# Tuning a nanobody against a Methylobacterium DUF6894 protein

The target is a DUF6894 family protein from an unclassified Methylobacterium.

Target sequence: MRYFFDVHAGSLSDWDDVGIFVKDLDDAVSHATYMLAVVLGDIDRLGGDRHAVIMIRDSSGIPIATVKGHGREEPRVIFSLRR

Starting nanobody, numbered sequentially along its chain: QVQLVESGGGLVQAGGSLRLSCAASGFTSNSYVAYWYRQAPGKEREWVAAIGGSNGYTRYADSVKGRFTISRDNAKNTVYLQMNSLKPEDTAVYYCNVLDLSSDDDQNFYWGQGTQVTVSA

The predicted pose of the binder on its target:
């Protein structure tokens, strides 16, 4: 299934126009968690506030989950409550 | 708590224009992403437009590029969708949704009742 992964970190907002084919939503969350770690690592190297959000959108472009990182906390996965 | 109210829908002839509004309350910052979606009878909800983050970028579905413009007024906490050159295929209920980038709130996916847009041939 194809999912889109938007990145939001401070003044950076990057819209994913391409998307990635993964097996299912669990794999999409794993991918977003990896992206978050990379983004937070880049923020550390630049001396910024360690805060970022990855928005997961489904094949229709609908937001279905976010993966949020703040400081050294474990990433938080938040799913849409509406179907 | 975030509350969203969509308005501005109605009946219009093909080629006409409408401006939709999404009034948002309960936000604590101007750092948010806003989306417009639509759902036609018997179809899945589809994304229409987005306006993003502090850099304010805009994105559009191919079916509406050049006809629709998303914008926002941060002083009023309101997101707009200007719809020009409307077609019968644009007939749908239009919904807005916002993501507050500064919030640790677990409920970022609020959906309002929507506003009906009907485009007659």
């Amino acid at each position: 299934m194809r999912y889109f992964f938007d990145v939001h970190a401070g003044s950076l907002s990057d819209w994913d126009d391409v998307g990635i084919f993964v097996k299912d939503l669990d794999d999409a969350v794993s991918h977003a968690t990896y992206m978050l770690a990379v983004v937070l690592g880049d923020i550390d190297r630049l001396g910024g506030d360690r805060h970022a959000v990855i928005m997961i959108r489904d094949s229709s472009g609908i937001p279905i989950a976010t993966v949020k990182g703040h400081g050294r906390e474990e990433p938080r996965v938040i799913f849409s409550l509406r179907r | 708590q975030v509350q969203l109210v969509e308005s501005g829908g109605g009946l219009v002839q093909a080629g006409g224009s409408l401006r939709l509004s999404c009034a948002a309350s309960g936000f604590t910052s101007n750092s948010y992403v806003a989306y417009w979606y639509r759902q036609a009878p018997g179809k899945e909800r589809e994304w229409v437009a987005a306006i993003g983050g502090s850099n304010g970028y805009t994105r559009y579905a191919d079916s509406v590029k050049g006809r629709f413009t998303i914008s926002r007024d941060n002083a009023k906490n309101t997101v707009y969708l200007q719809m020009n050159s409307l077609k019968p295929e644009d007939t749908a209920v239009y919904y807005c949704n916002v993501l507050d980038l500064s919030s640790d709130d677990d409920q970022n996916f609020y959906w309002g009742q929507g506003t009906q847009v009907t485009v007659s041939a």

All structures and binding effects here are model predictions, so experiments might show something different.

## 1. Y57W

Q: Is Y57W predicted to enhance affinity, reduce it, or be neutral?

A: Neutral. In the nanobody's CDR2, Y57 rests against target W15. Tryptophan keeps that contact and adds hydrogen bonds to target S13, but binder V33 loses touch with target H8. The gains and losses may cancel, and the parent sequence stands.

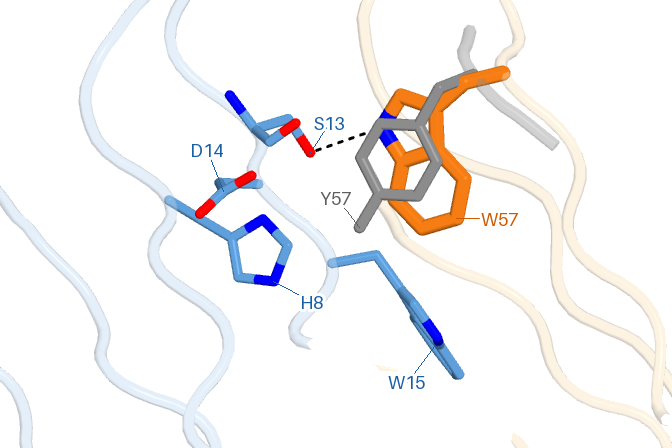
Y57W near target S13 and W15, with the old side chain gray, the new one orange and target residues blue. Only one of the repeated predictions is pictured each time, with dashes for its possible hydrogen bonds; the text goes by what most predictions agree on, which may be fewer bonds.

## 2. D105E + F109M

Q: Relative to the parent sequence, is D105E + F109M modelled as a tighter or looser binder?

A: Neither. In CDR3, position 105 only grazes the target with either acid. Methionine at 109 retains phenylalanine's contacts with target M55, P63 and S80 while giving up A65 and T66, so the aromatic ring appears dispensable.

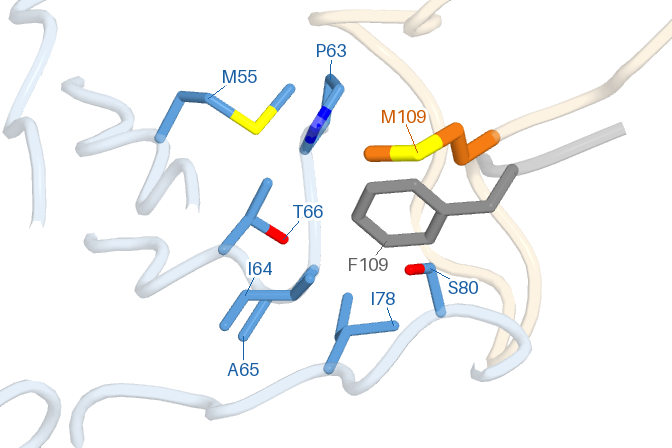
F109M beside target M55, P63, T66 and S80.

## 3. G52V

Q: Should we expect G52V to keep, gain or lose binding?

A: It likely keeps it. This CDR2 glycine only brushes target S13. Valine reaches target W15, but binder Y35 stops leaning on that ring, so one hydrophobic contact seems simply to replace another.

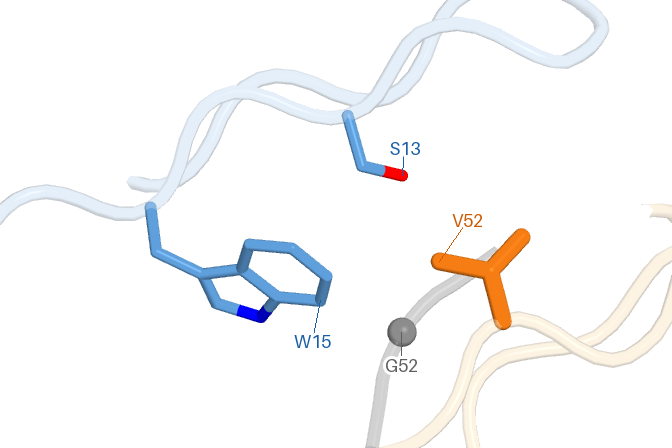
G52V with target S13 and W15.

## 4. N55G + Y57F

Q: Does N55G + Y57F hold the target more firmly in the prediction?

A: No, less firmly. In CDR2, phenylalanine still meets target W15, while glycine loses N55's faint contact with target S11 and S13. These small changes don't explain the drop, though glycine might make the loop floppier.

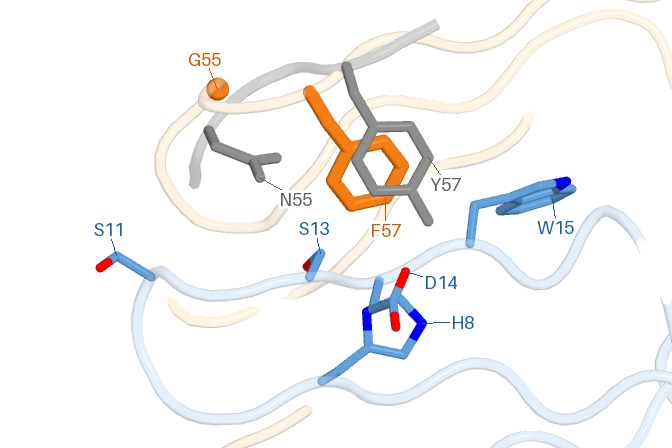
N55G + Y57F near target S11, S13 and W15.

## 5. Y35L + R59G

Q: How would you classify the predicted effect of Y35L + R59G on affinity?

A: Strongly reducing, and the variant cannot be placed reliably on the target. In the parent sequence, Y35 of CDR1 lies against target W15, M55 and P63, while R59 of CDR2 touches W15 and forms a salt bridge with target D17. Shrinking both plausibly strips support from around W15, but their effects can't be separated.

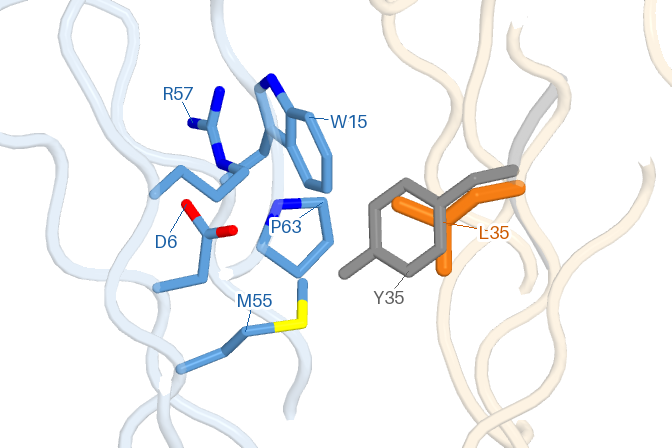
Y35L among target W15, M55 and P63.

## 6. S54Q + Y57H

Q: Is S54Q + Y57H computed to bind more tightly or more loosely than the parent sequence?

A: About the same. In CDR2, S54 only skims target G10 and S11, and glutamine finds no lasting partner. Histidine's smaller ring takes over from tyrosine against target W15, apparently adequately.

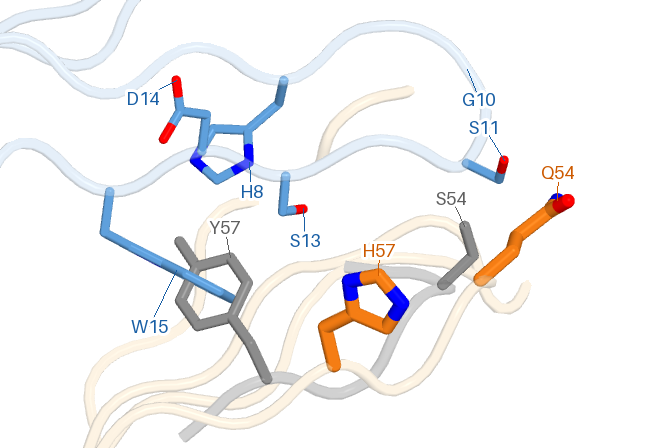
S54Q + Y57H near target G10, S11 and W15.

## 7. Y57V + Q107G

Q: Is Y57V + Q107G expected to keep, gain or lose binding?

A: It likely keeps it. Valine hardly reaches target W15, and CDR3 position 107 stays peripheral. New hydrogen bonds, from binder Y35 to target H8 and W15 and from binder G53 to target S13, may compensate. A ring at 57 looks optional.

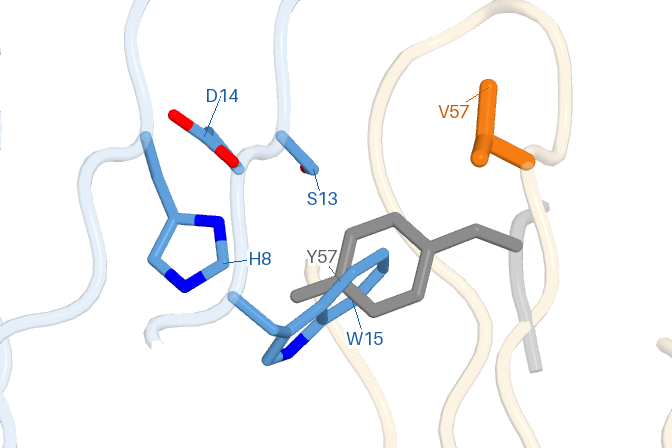
Y57V beside target S13 and W15.

## 8. N55S + F109R

Q: Does the model have N55S + F109R gripping the target more firmly?

A: No, far less firmly, and no trustworthy binding arrangement emerges. Binder N55 makes only glancing contact, whereas F109 covers the largely nonpolar patch around target M55 and P63. A long, charged arginine could be costly there, although the serine may contribute too.

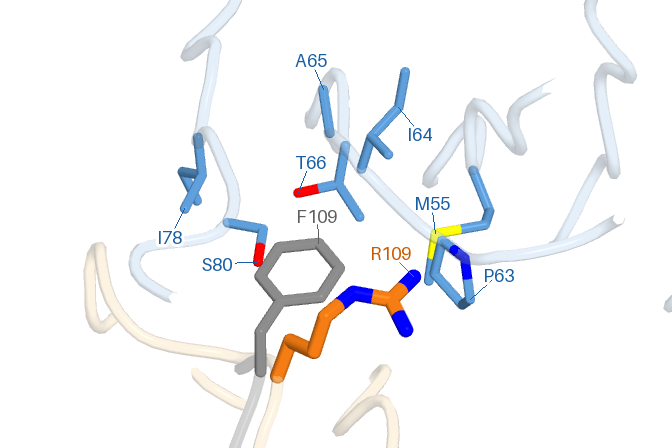
F109R laid onto the parent sequence's pose, near target M55, P63 and S80.

## 9. N55D + D104R

Q: Is N55D + D104R affinity-enhancing, affinity-reducing or neutral in the model?

A: Neutral. Aspartate settles against target S11. In CDR3, arginine keeps position 104's backbone hydrogen bond to target R76, touches H70 and forms a salt bridge with E73. The contacts don't explain the lack of gain, though exposed salt bridges often add little.

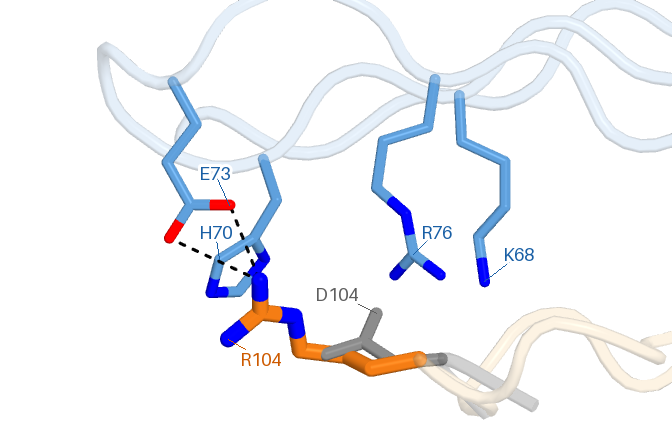
D104R with target H70, E73 and R76.

## 10. G53Q + F109Q

Q: Against the parent sequence, is G53Q + F109Q predicted to be tighter or looser?

A: Tighter. In CDR2, Q53 hydrogen-bonds to the backbone of target G10, where glycine only brushed S13. Q109 gives up target A65 and T66, stays against M55 and P63, and hydrogen-bonds to S80. Binder Y35 and R59 also gain hydrogen bonds to target W15. Either swap could be responsible, and both enter the parent sequence.

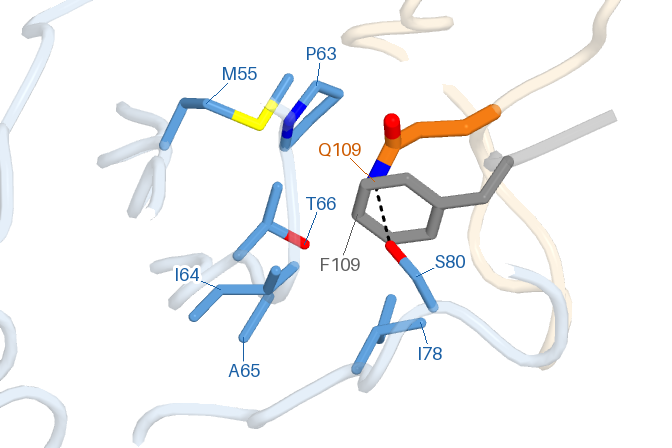
F109Q beside target M55, P63 and S80.

## 11. R59I + N108F

Q: Do we expect R59I + N108F to keep, gain or lose binding?

A: It likely loses binding. Isoleucine still touches target W15 and D17 but cannot form arginine's backbone hydrogen bond or salt bridge. In CDR3, phenylalanine contacts target T66 and I78 without N108's hydrogen bond to T66. Binder Y35 and Y57 lose contacts too. Greasy side chains seem poor substitutes for these polar links.

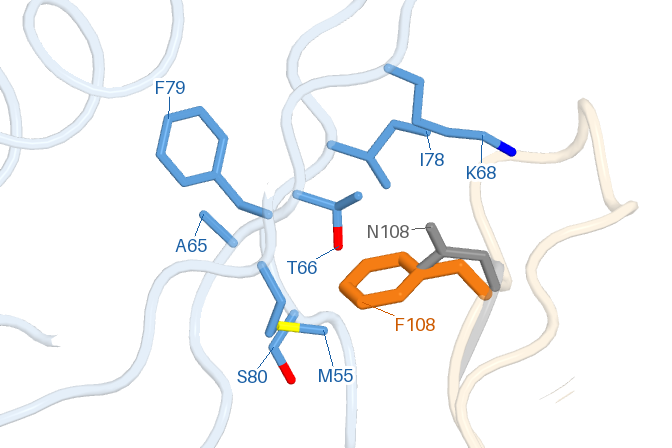
N108F near target T66 and I78.

## 12. N108L

Q: Does N108L alone leave the target more firmly bound in the model?

A: No, less firmly. Leucine is close to asparagine in size and touches target T66 and I78, but the hydrogen bond to T66 disappears, and binder Q109 slips off target M55. This lone swap suggests that the amide at 108 matters.

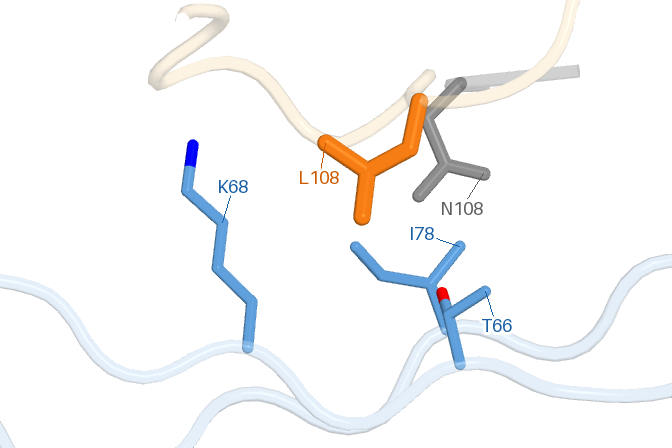
N108L with target T66, K68 and I78.

## 13. Q109N

Q: Is Q109N computed to enhance affinity, reduce it, or be neutral?

A: It enhances it greatly. One methylene shorter, asparagine keeps target P63 and the hydrogen bond to S80. Both it and binder Y35 let go of target M55, while binder Q107 reaches target L81. The contacts hardly explain so large a gain, but a shorter amide may hold S80 with less strain. N109 joins the parent sequence.

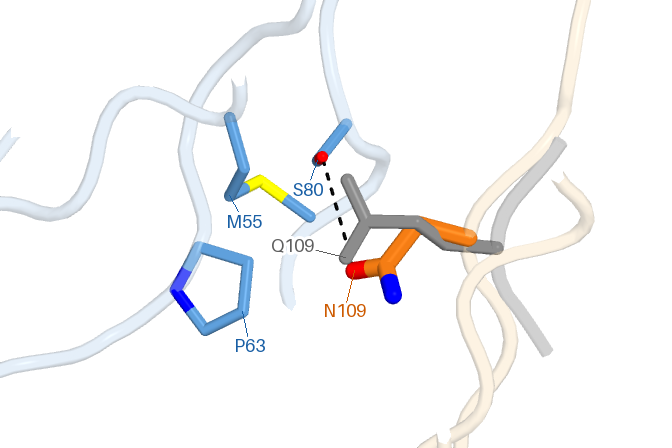
Q109N beside target M55, P63 and S80.

## 14. L99E + L101I

Q: Relative to the parent sequence, is L99E + L101I modelled as tighter or looser?

A: Much looser. In CDR3, I101 preserves leucine's contacts with target H8, V53 and H51. E99 hydrogen-bonds to target T66 but puts a charge against M55, where leucine offered a nonpolar surface. Binder N109 also loses its bond to target S80. Burying that charge is a plausible cause, though neither swap is tried alone.

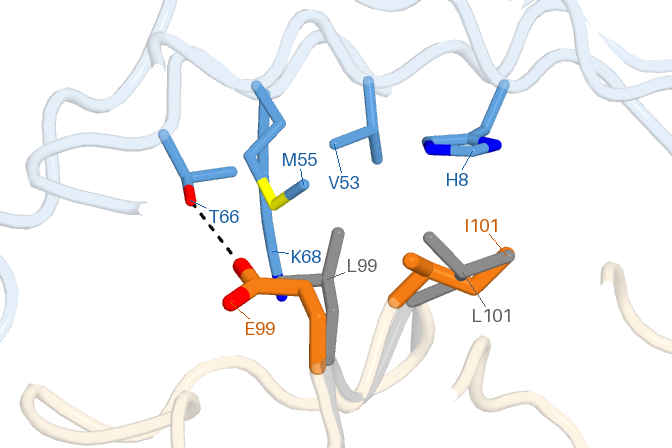
L99E + L101I near target H8, V53, M55 and T66.

## 15. G52N + N109V

Q: Is G52N + N109V predicted to keep, gain or lose binding?

A: It likely loses binding. N52 adds hydrogen bonds to target S11 and S13, but binder Q53 loses its bond to target G10. Valine only grazes target P63 and cannot hydrogen-bond to S80 through its side chain. The lost links may outweigh the new ones.

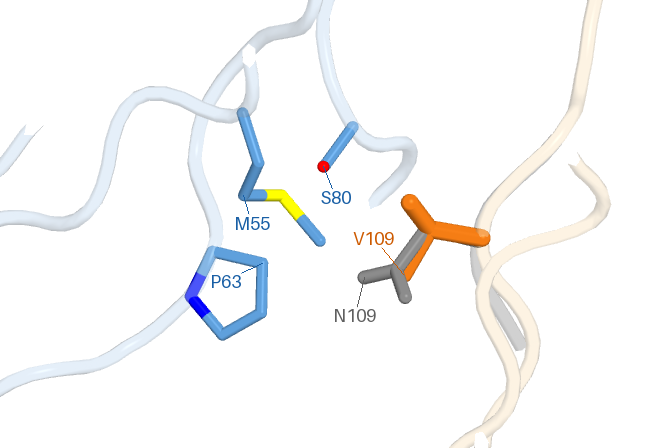
N109V with target M55, P63 and S80.

## 16. V33L + R59S

Q: Would V33L + R59S hold the target more firmly, according to the prediction?

A: No, far less firmly. In CDR1, leucine touches target H8 as valine did, but binder L101 loses that contact. Serine still meets target W15, yet the salt bridge to D17 goes, along with the hydrogen bonds to W15 from binder positions 35 and 59. Losing the positive charge may matter, as may crowding by leucine.

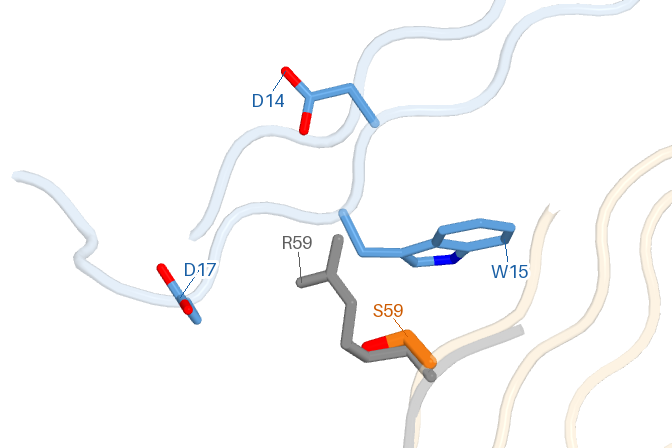
R59S near target W15 and D17.

## 17. R59K + S102R

Q: How would you classify the predicted effect of R59K + S102R on affinity?

A: Enhancing. Lysine gives up the hydrogen bond to target W15's backbone but keeps the W15 contact and the D17 salt bridge. In CDR3, S102 only brushed target K68, whereas arginine lies against H51 and pairs with D49. That new bridge may drive the gain, though the swaps aren't separated. Both are kept.

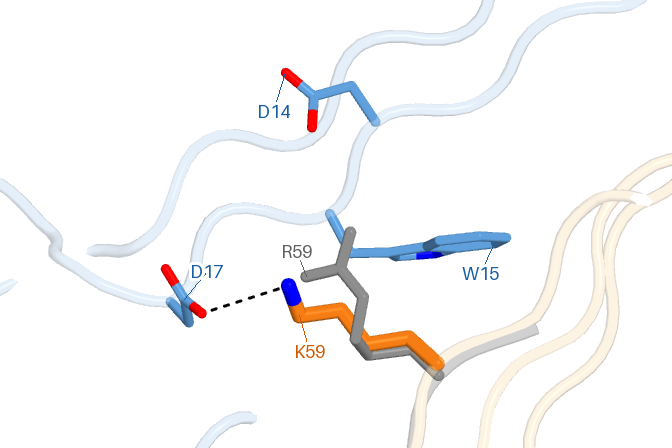
R59K beside target W15 and D17.

## What this target wants

The best design carries G53Q + R59K + S102R + F109N. It is predicted to bind far better than the start, with a confidently modelled interface.

Final sequence: QVQLVESGGGLVQAGGSLRLSCAASGFTSNSYVAYWYRQAPGKEREWVAAIGQSNGYTKYADSVKGRFTISRDNAKNTVYLQMNSLKPEDTAVYYCNVLDLRSDDDQNNYWGQGTQVTVSA

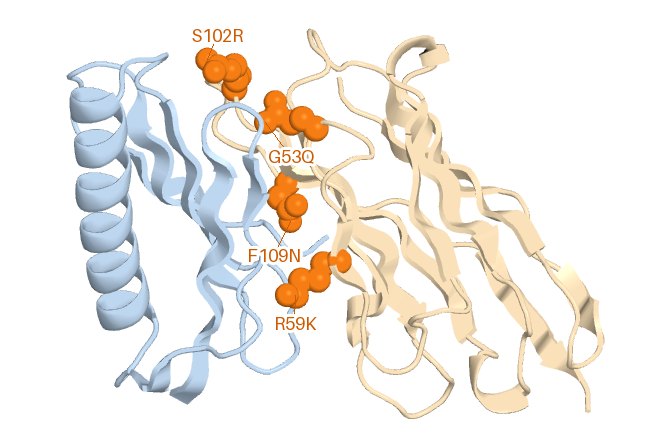
The final complex, with the target pale blue, the binder pale orange and side chains that differ from the start as orange spheres.

The predictions favor a hydrophobic center. Binder Y35 and A50 flank target W15, V33 and L101 meet target H8, and L99 covers target M55. Framework Y37 rests on target I62 and P63, while binder residues 103 to 106 fasten to target K68 and R76.

Around that center, they favor well-placed polar groups. Asparagine suits binder positions 108 and 109, bonding to target T66 and S80, and these preferences have the clearest support from single swaps. A positive side chain at 59 pairs with target D17, and every variant lacking one fares worse, though always with a second swap. Binder R102 facing target D49 and binder Q53 reaching target G10 each arrive in a favored pair.

The predictions argue against hydrophobic replacements at 108 and, less certainly, against shrinking Y35 or placing a charge at 99 or 109, near target M55. Binder position 57 tolerates several side chains, but extra contacts there or at 104 bring no predicted gain.